# Design review: nanobody variants against PhoU

A lysine stands out on the helical face of the target, offering both a charged tip for hydrogen bonds and a long hydrocarbon stem for packing. The target is the phosphate-specific transport system accessory protein PhoU from Bacillota, possibly a single domain of it, and the binder is a 124-residue nanobody. All structures and binding effects here are computed, and none has been measured.

Target sequence: MRKTFDAELQELNAEMIDMAAAAEDVIDAVTQSLTSADHDAAKGAVEMTKHMDQMERDIENRCLRLLLQQQPVARDLRTISAALKMVTDLQRIGDQCANIAELSGLLGNPGSSQAMKDIRTMSQKAGIMVKRSIFAYANRDTSSAREVVDLDDEVDRLFQAVKHELVELIVNNRGEADQAIDLIIIAKYLERIADHAVNIAQWAIYCVTGELAG

Starting nanobody: QVQLVESGGGLVQPGGSLRLSCVASGFTFSTDSRYFMGWFRQAPGKEREGLSLIILWGGGQTSYSDSVKGRFTISRDNAKNTVYLQMNSLKPEDTAVYYCVAYYFAIFGGAAYWGQGTQVTVSS

Backbone model:
């Protein structure tokens, strides 16, 4: 009974890691779609998010089964409860990626502007934050989780820089306003992805300490 | 204060159906993502048995014990702050006191809120 429960917890951790890897892969795919105006890459990214929806359902089913049929100790209860919340954030990340992919399918060639370089950097940092937040959970590493929370300041700063750069583009080039507005929206989706990674990191801290972020 | 009030129990013949309701107060299904709910039962002389759980956020994922899977269905009505247990193909061994439960996310097990229970009796 205890051995079966421990095996279920190990599988839960593996499923969480797999879903985080899928999220990172989707973030990479939507970034490629943006930088190369690749409609096939955008379509592939949307299909990957549908796989993440199934991963969410599978993880939720395992968590509920464990809660319904087992009486785990307090630390294990926190692990299962945190996973239920974290998988919601991972699914939200997938939703934001699908939004980026759909919008990128409507863009023309975005060029190599400073705003596009900063958007690529935001995407890279968001992907790292997502992967690191789940590994912090899997390893019970509150220090790594706190580092993810600190990384959000850099993504926030990049979002402000992108917004400023694209507003200047709109003011100076009326013919590019629609594309610039779309890129601001994409940057906002990336900032939201980083916010979800922060939530995951905070649940990882909760898993260890038993205290929710106030 | 979180409170749970069950209703819908009673006497039913084997093969019959009942729908249990659990009205929750003290939190709101549509705006509070820190609760999940479900149903347990306890037959005379037996341990309390978990039947079904439902997540109140996201897609509303559900889970069932093997003893009731396929016969019982958990559902919710957010507008009424109510969780239901539809019980079909009832058997005499389903005779028990049925309890609604709500779990608060941060304090699992120790922060569970329970209703007073409703008697279901399946007899000829």
């Amino acid at each position: 009974m205890r051995k079966t429960f421990d095996a279920e917890l190990q599988e839960l951790n593996a499923e969480m890691i797999d879903m985080a890897a899928a999220a990172e892969d989707v973030i990479d795919a939507v970034t490629q779609s943006l930088t190369s105006a690749d409609h096939d890459a955008a379509k592939g990214a949307v299909e990957m998010t549908k796989h993440m929806d199934q991963m969410e359902r599978d993880i939720e089913n395992r968590c509920l089964r464990l809660l319904l049929q087992q009486q785990p100790v307090a630390r294990d209860l926190r692990t299962i409860s945190a996973a239920l919340k974290m998988v919601t954030d991972l699914q939200r990340i997938g939703d934001q990626c699908a939004n980026i992919a759909e919008l990128s399918g409507l863009l023309g060639n975005p060029g190599s502007s400073q705003a596009m370089k900063d958007i690529r950097t935001m995407s890279q940092k968001a992907g790292i934050m997502v992967k690191r937040s789940i590994f912090a959970y899997a390893n019970r590493d509150t220090s790594s989780a706190r580092e993810v929370v600190d990384l959000d300041d850099e993504v926030d700063r990049l979002f402000q820089a992108v917004k400023h750069e694209l507003v200047e583009l709109i003011v100076n080039n009326r013919g590019e306003a629609d594309q610039a507005i779309d890129l601001i929206i994409i940057a906002k989706y990336l900032e939201r992805i980083a916010d979800h990674a922060v939530n995951i990191a905070q649940w990882a801290i909760y898993c260890v300490t038993g205290e929710l972020a106030g | 204060q979180v409170q749970l009030v069950e209703s819908g129990g009673g006497l039913v013949q084997p093969g019959g159906s009942l729908r249990l309701s659990c009205v929750a107060s003290g939190f709101t299904f549509s705006t509070d993502s820190r609760y999940f709910m479900g149903w347990f039962r306890q037959a005379p002389g037996k341990e309390r048995e978990g039947l079904s759980l439902i997540i109140l956020w996201g897609g509303g994922q559900t889970s069932y014990s093997d003893s009731v899977k396929g016969r019982f269905t958990i559902s919710r009505d957010n507008a009424k702050n109510t969780v239901y247990l539809q019980m079909n193909s009832l058997k005499p061994e389903d005779t028990a006191v049925y309890y609604c439960v709500a779990y608060y996310f941060a304090i699992f097990g120790g922060a569970a809120y329970w209703g007073q229970g409703t008697q279901v009796t399946v007899s000829s």

Numbering runs sequentially along each chain and follows no antibody scheme. The lysine is target K85, which at the start hydrogen-bonds to binder S33 and lies against binder W57 and F105. Nearby, target L64, L67 and L68 form a hydrophobic strip. Each trial is compared with the parent, meaning the best design so far.

## Trial 1: W57E

Binder W57 in CDR2, which rests on target L84 and K85 and hydrogen-bonds to T88, becomes glutamate. W57E is evaluated for its effect on binding, and the predicted call is strongly unfavorable. The variant cannot be placed reliably on the target. It probably suffers from trading a broad ring for a small charged group that is costly to bury. The parent stays.

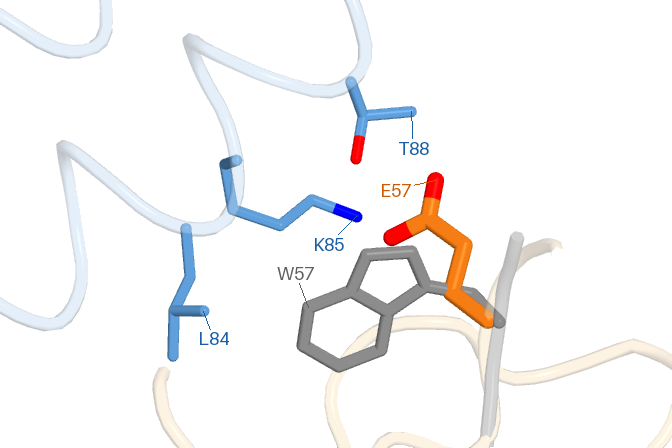
W57E laid onto the parent's pose near target L84, K85 and T88, with the old side chain gray, the new one orange and target residues blue. The close-ups each come from a single predicted structure, whose polar contacts are dashed; the discussion ignores those that don't recur across predictions.

## Trial 2: Q61G

Binder Q61 in CDR2 lies against target E60, N61 and L64, with a hydrogen bond to that asparagine. Consider Q61G, which is predicted to worsen binding. No dependable arrangement of the complex emerges. Glycine removes the side chain that makes these contacts and may also loosen the loop, so glutamine is retained.

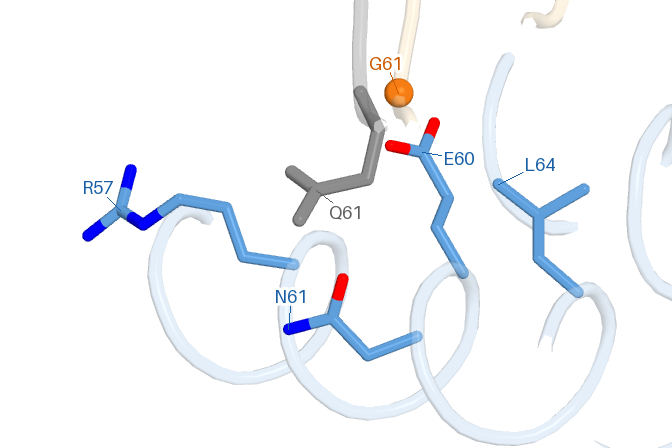
Q61G beside target R57, E60, N61 and L64.

## Trial 3: T62I

Isoleucine replaces binder T62, a CDR2 residue that only grazes target N61 and L64. Per the model, T62I probably does not alter affinity. Isoleucine is just as peripheral, which may be why its extra hydrophobicity earns nothing. Binder Q61 stops packing against target N61, and binder A106 loses its backbone hydrogen bond to target Y206, at no evident cost. The replacement is not carried forward.

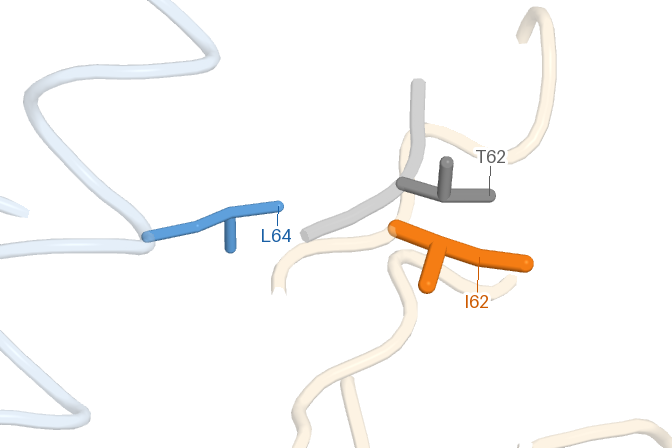
T62I beside target L64.

## Trial 4: Q61F

Phenylalanine takes the place of binder Q61, removing the amide that bonds to target N61 beside E60 and L64. For Q61F, the model expects binding to fall sharply. The pose is too uncertain to assign new contacts. Taken with glycine, this suggests that the position needs a flexible, polar side chain with some reach, and that bulk is no substitute. The parent is unchanged.

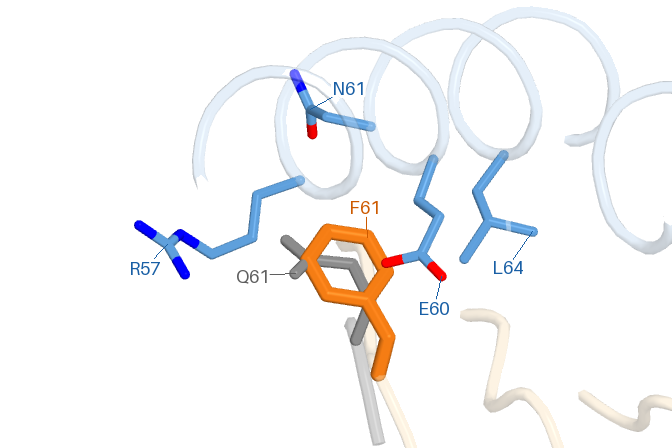
Q61F with target R57, E60, N61 and L64.

## Trial 5: W57F

Binder W57, in contact with target L84, K85 and T88, is exchanged for a smaller aromatic residue. With W57F in place, predicted binding is weaker than for the parent. The model settles on no trustworthy pose. Phenylalanine covers less surface and lacks the indole NH that can bond to T88, and either difference could matter. Tryptophan stays.

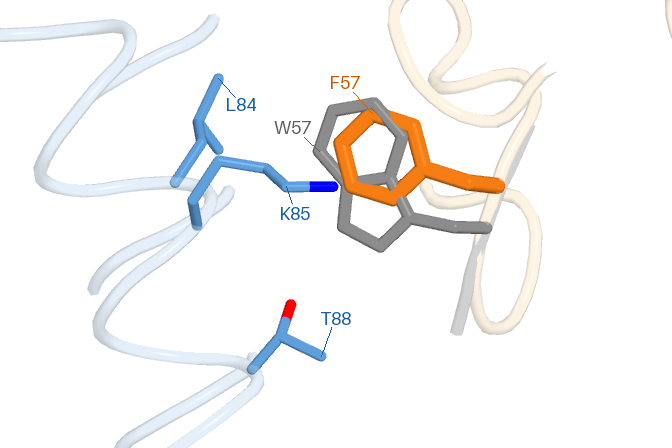
W57F with target L84, K85 and T88.

## Trial 6: R34N, G109S and G110T

Binder R34 in CDR1 brushes target L212, while G109 and G110 in CDR3 make no lasting target contact. R34N, G109S and G110T are evaluated together, and the predicted call on binding is strongly favorable. This variant becomes the parent.

Binder N34 hydrogen-bonds to target K85, S109 skims target Y206, and T110 lightly meets target S81 and Y206. Elsewhere, binder F36 gains target L64, and binder F105 leaves target W203 while gaining L67 and L77. The side-chain hydrogen bonds from binder S33 to target K85 and from binder Q61 to target N61 disappear. The benefit may come from the new bond to the lysine, a less floppy CDR3 or better coverage of the leucines, but no single replacement can be credited.

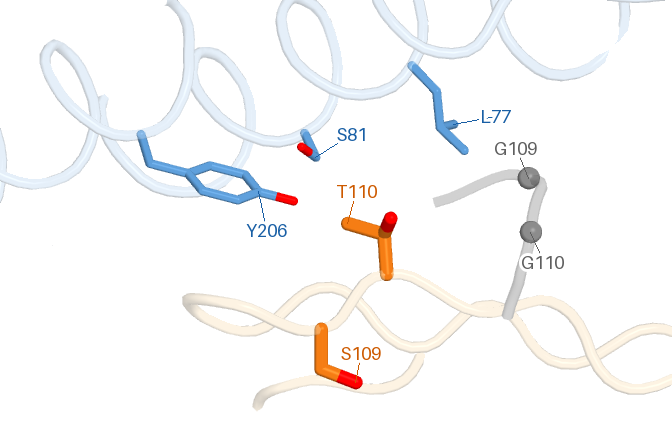
G110T and G109S near target L77, S81 and Y206, with the old binder laid onto the new pose.

## Trial 7: Q61R, F105L and I107P

In the parent, binder Q61 leans on target E60. In CDR3, F105 sits among target L67, L77, S81 and L84, and I107 lies on target W203. Consider Q61R, F105L and I107P, which together tend to leave predicted binding alone.

Binder R61 forms a salt bridge with target E60 and packs against L64 and R57, although that target arginine brings a like charge close. Binder L105 contacts target S81, K85 and W203, and P107 contacts target Q202 and W203. Binder F108 gains target I205, while F36 loses target L64. Gains and losses may cancel, so none of these replacements is shown to be neutral alone. The set is not adopted.

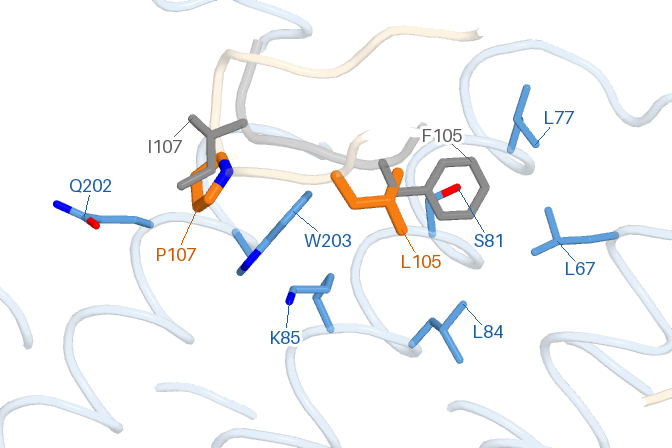
F105L and I107P among target L67, L77, S81, L84, K85, Q202 and W203.

## Trial 8: A112I

Binder A112 in CDR3, which has no persistent contact with the target, becomes isoleucine. Per the model, A112I probably boosts affinity. The larger side chain just reaches target L77 and may extend the hydrophobic coverage around it, though so light a contact explains the gain only in part. A112I is carried forward.

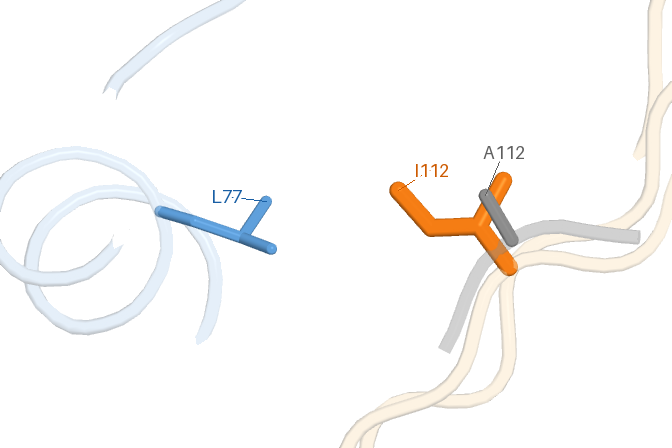
A112I beside target L77.

## Trial 9: I107L

Binder I107, now resting against target Q202 and W203, is replaced by its isomer leucine. For I107L, the model expects binding to hold. Leucine meets the same target residues, suggesting that this surface is indifferent to where the side chain branches. The parent keeps isoleucine.

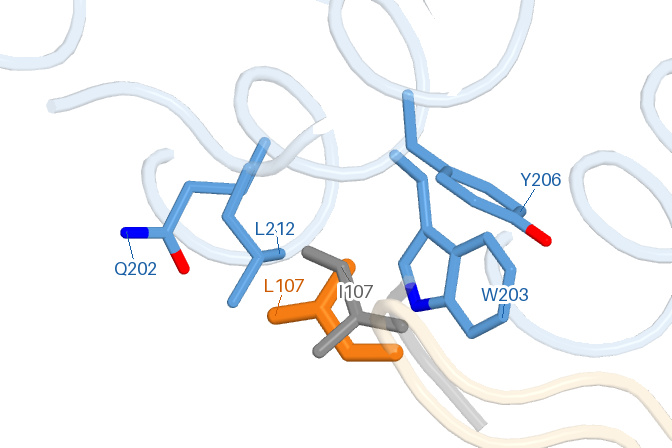
I107L with target Q202, W203, Y206 and L212.

## Trial 10: A106L

Leucine replaces binder A106, a CDR3 residue in glancing contact with target W203. With A106L in place, computed binding is much weaker than for the parent. Leucine still only grazes W203. Binder Y103 gains target L77, but W57 loses its packing against target L84 and K85, and F105 loses target L67. The added bulk seems to unseat these rings without finding useful surface of its own. Alanine stays.

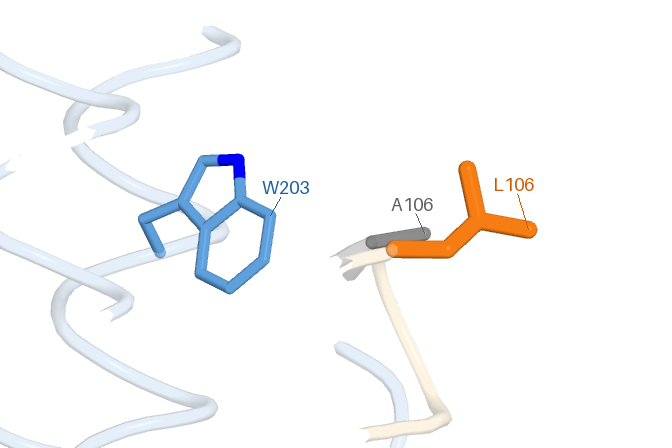
A106L beside target W203.

## Trial 11: W57R

Arginine replaces binder W57, which in this parent still covers target L84 and K85 and bonds to T88. W57R is evaluated for its effect on binding, and the modelled call is unfavorable. The arginine forms salt bridges with target E56 and E60 instead. Binder Y103 and T110 gain target L77, and the F105 backbone bonds to target K85. Packing is lost between binder Q61, F105 and T110 and target E60, L77 and Y206, respectively.

Salt bridges apparently do not repay the loss of the indole. With glutamate and phenylalanine also ranking lower, its particular shape and chemistry probably matter, and the parent keeps it.

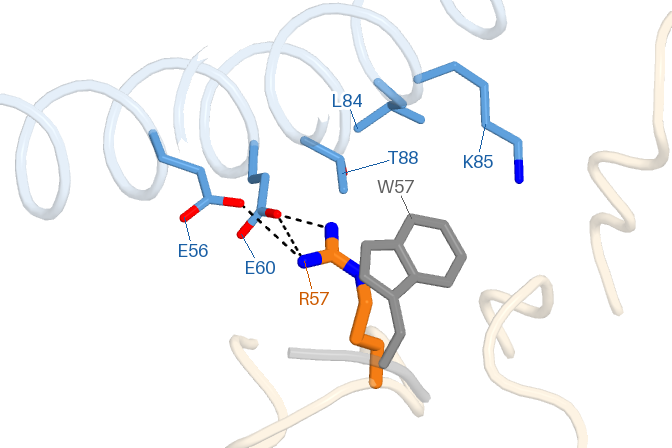
W57R with target E56, E60, L84, K85 and T88.

## Trial 12: F105Y

Binder F105 nestles among target L67, L77, S81, L84 and K85. Consider F105Y, which adds only a hydroxyl and is predicted to worsen binding greatly. Tyrosine retains just L77 and S81, and binder W57 loses target L84. The likely cause is that this largely nonpolar pocket has neither room nor a suitable partner for the hydroxyl. Phenylalanine is retained.

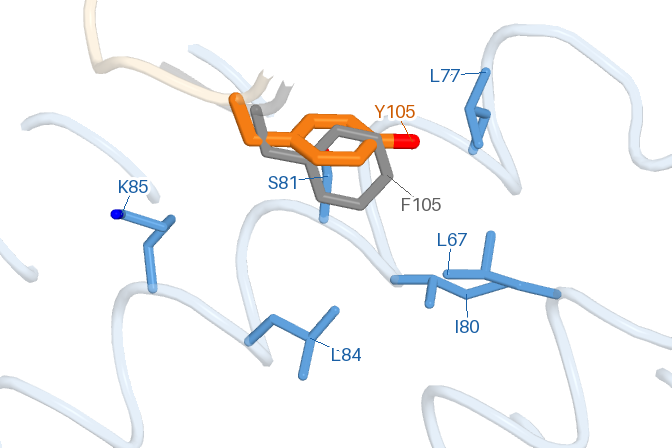
F105Y among target L67, L77, I80, S81, L84 and K85.

## Trial 13: Y103W

Binder Y103 in CDR3, which lies against target L67, becomes tryptophan. Per the model, Y103W probably lowers affinity by a wide margin. Tryptophan reaches both target L67 and L77, but binder F105 loses target L67 and L84, and binder T110 no longer packs against target Y206. The larger ring appears to make its extra contact by crowding F105. The parent stays.

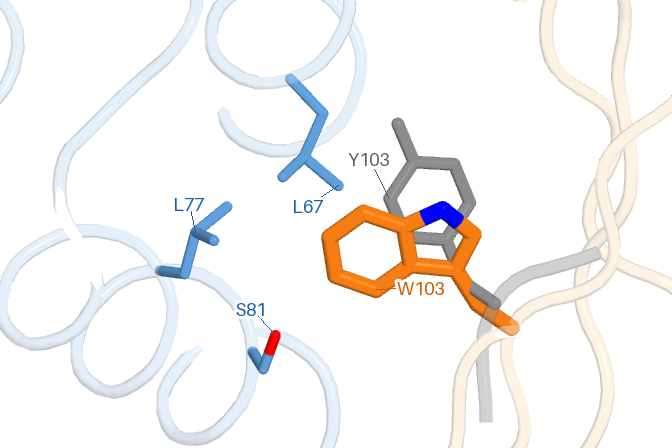
Y103W with target L67, L77 and S81.

## Trial 14: L53Y

Tyrosine replaces binder L53, the CDR2 residue spanning target L64, L67 and L68. For L53Y, the model expects binding to fall steeply. No reliable pose is available to inspect, but a long, rigid ring with a polar tip plausibly cannot fit where leucine meshes with leucines. L53 is kept.

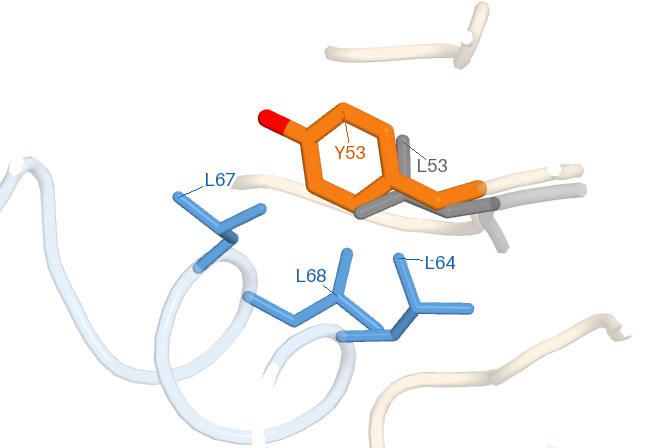
L53Y against target L64, L67 and L68.

## Trial 15: F108G

Binder F108 in CDR3, whose ring rests on target L212 and A213, is cut back to glycine. With F108G in place, predicted binding is stronger than for the parent. Glycine merely brushes target Y206 and L212, but contacts appear elsewhere. The backbone of binder T110 hydrogen-bonds to target Y206, and the framework engages target Q71 through packing by F40 and a backbone hydrogen bond with R48. Removing the ring may let the loop and the whole nanobody settle more closely. F108G is carried forward.

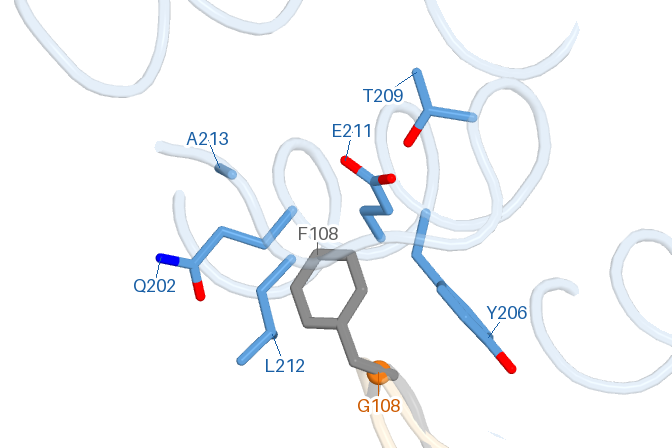
F108G with target Q202, Y206, T209, E211, L212 and A213.

## Trial 16: S33L

Binder S33 in CDR1, which bonds to target K85 through its backbone, becomes leucine. S33L is evaluated for its effect on binding, and the predicted call is neutral. Leucine preserves the backbone bond, which presumably depends little on the side chain. The parent keeps serine.

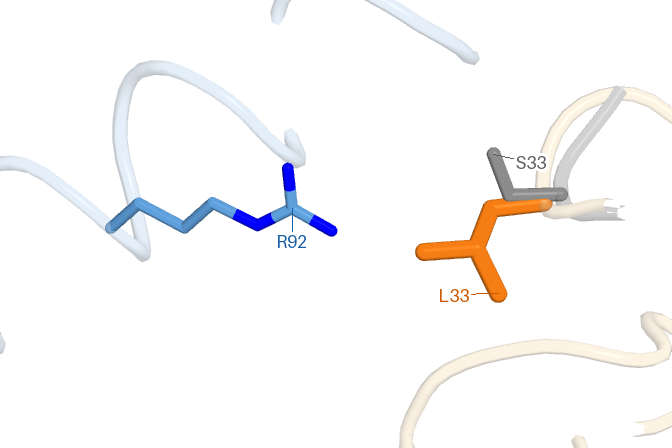
S33L beside target R92.

## The design with R34N, F108G, G109S, G110T and A112I

The best design overall is the variant from trial 15. Its predicted binding is far better than that of the start, and its interface is modelled with confidence.

Final nanobody: QVQLVESGGGLVQPGGSLRLSCVASGFTFSTDSNYFMGWFRQAPGKEREGLSLIILWGGGQTSYSDSVKGRFTISRDNAKNTVYLQMNSLKPEDTAVYYCVAYYFAIGSTAIYWGQGTQVTVSS

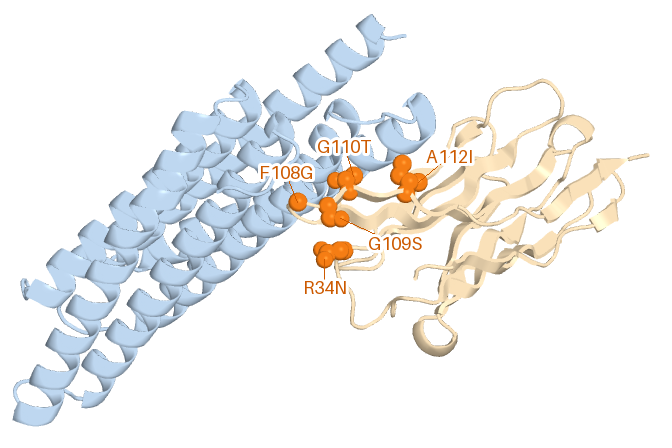
The whole final complex, with the target pale blue, the binder pale orange and side chains that differ from the start as orange spheres.

## What PhoU wants from a binder

The predictions favor a closely fitted hydrophobic center. It consists of binder L53 on target L64, L67 and L68, binder W57 over target L84 and K85, and binder F105 in the pocket bounded by target L67, L77, S81, L84 and K85. Beside F105, they prefer alanine to leucine at binder position 106 and tyrosine to tryptophan at 103, while isoleucine at 112 adds contact with target L77.

Around that center, they favor a long polar side chain at binder position 61, near target E60, and glycine over phenylalanine at 108. In the best design, binder N34 and the S33 backbone hydrogen-bond to target K85, binder T110 to target Y206, and binder R48 to target Q71. N34, S109 and T110 are supported only as a group and are best kept together. Binder positions 33, 62 and 107 tolerate the replacements tried, with no predicted gain.

The predictions argue against charge or a smaller ring at binder position 57, glycine or phenylalanine at 61, a ring hydroxyl at 105, and added bulk at 53, 103 or 106. A replacement that adds contacts of its own can still rank lower when W57 or F105 loses its packing.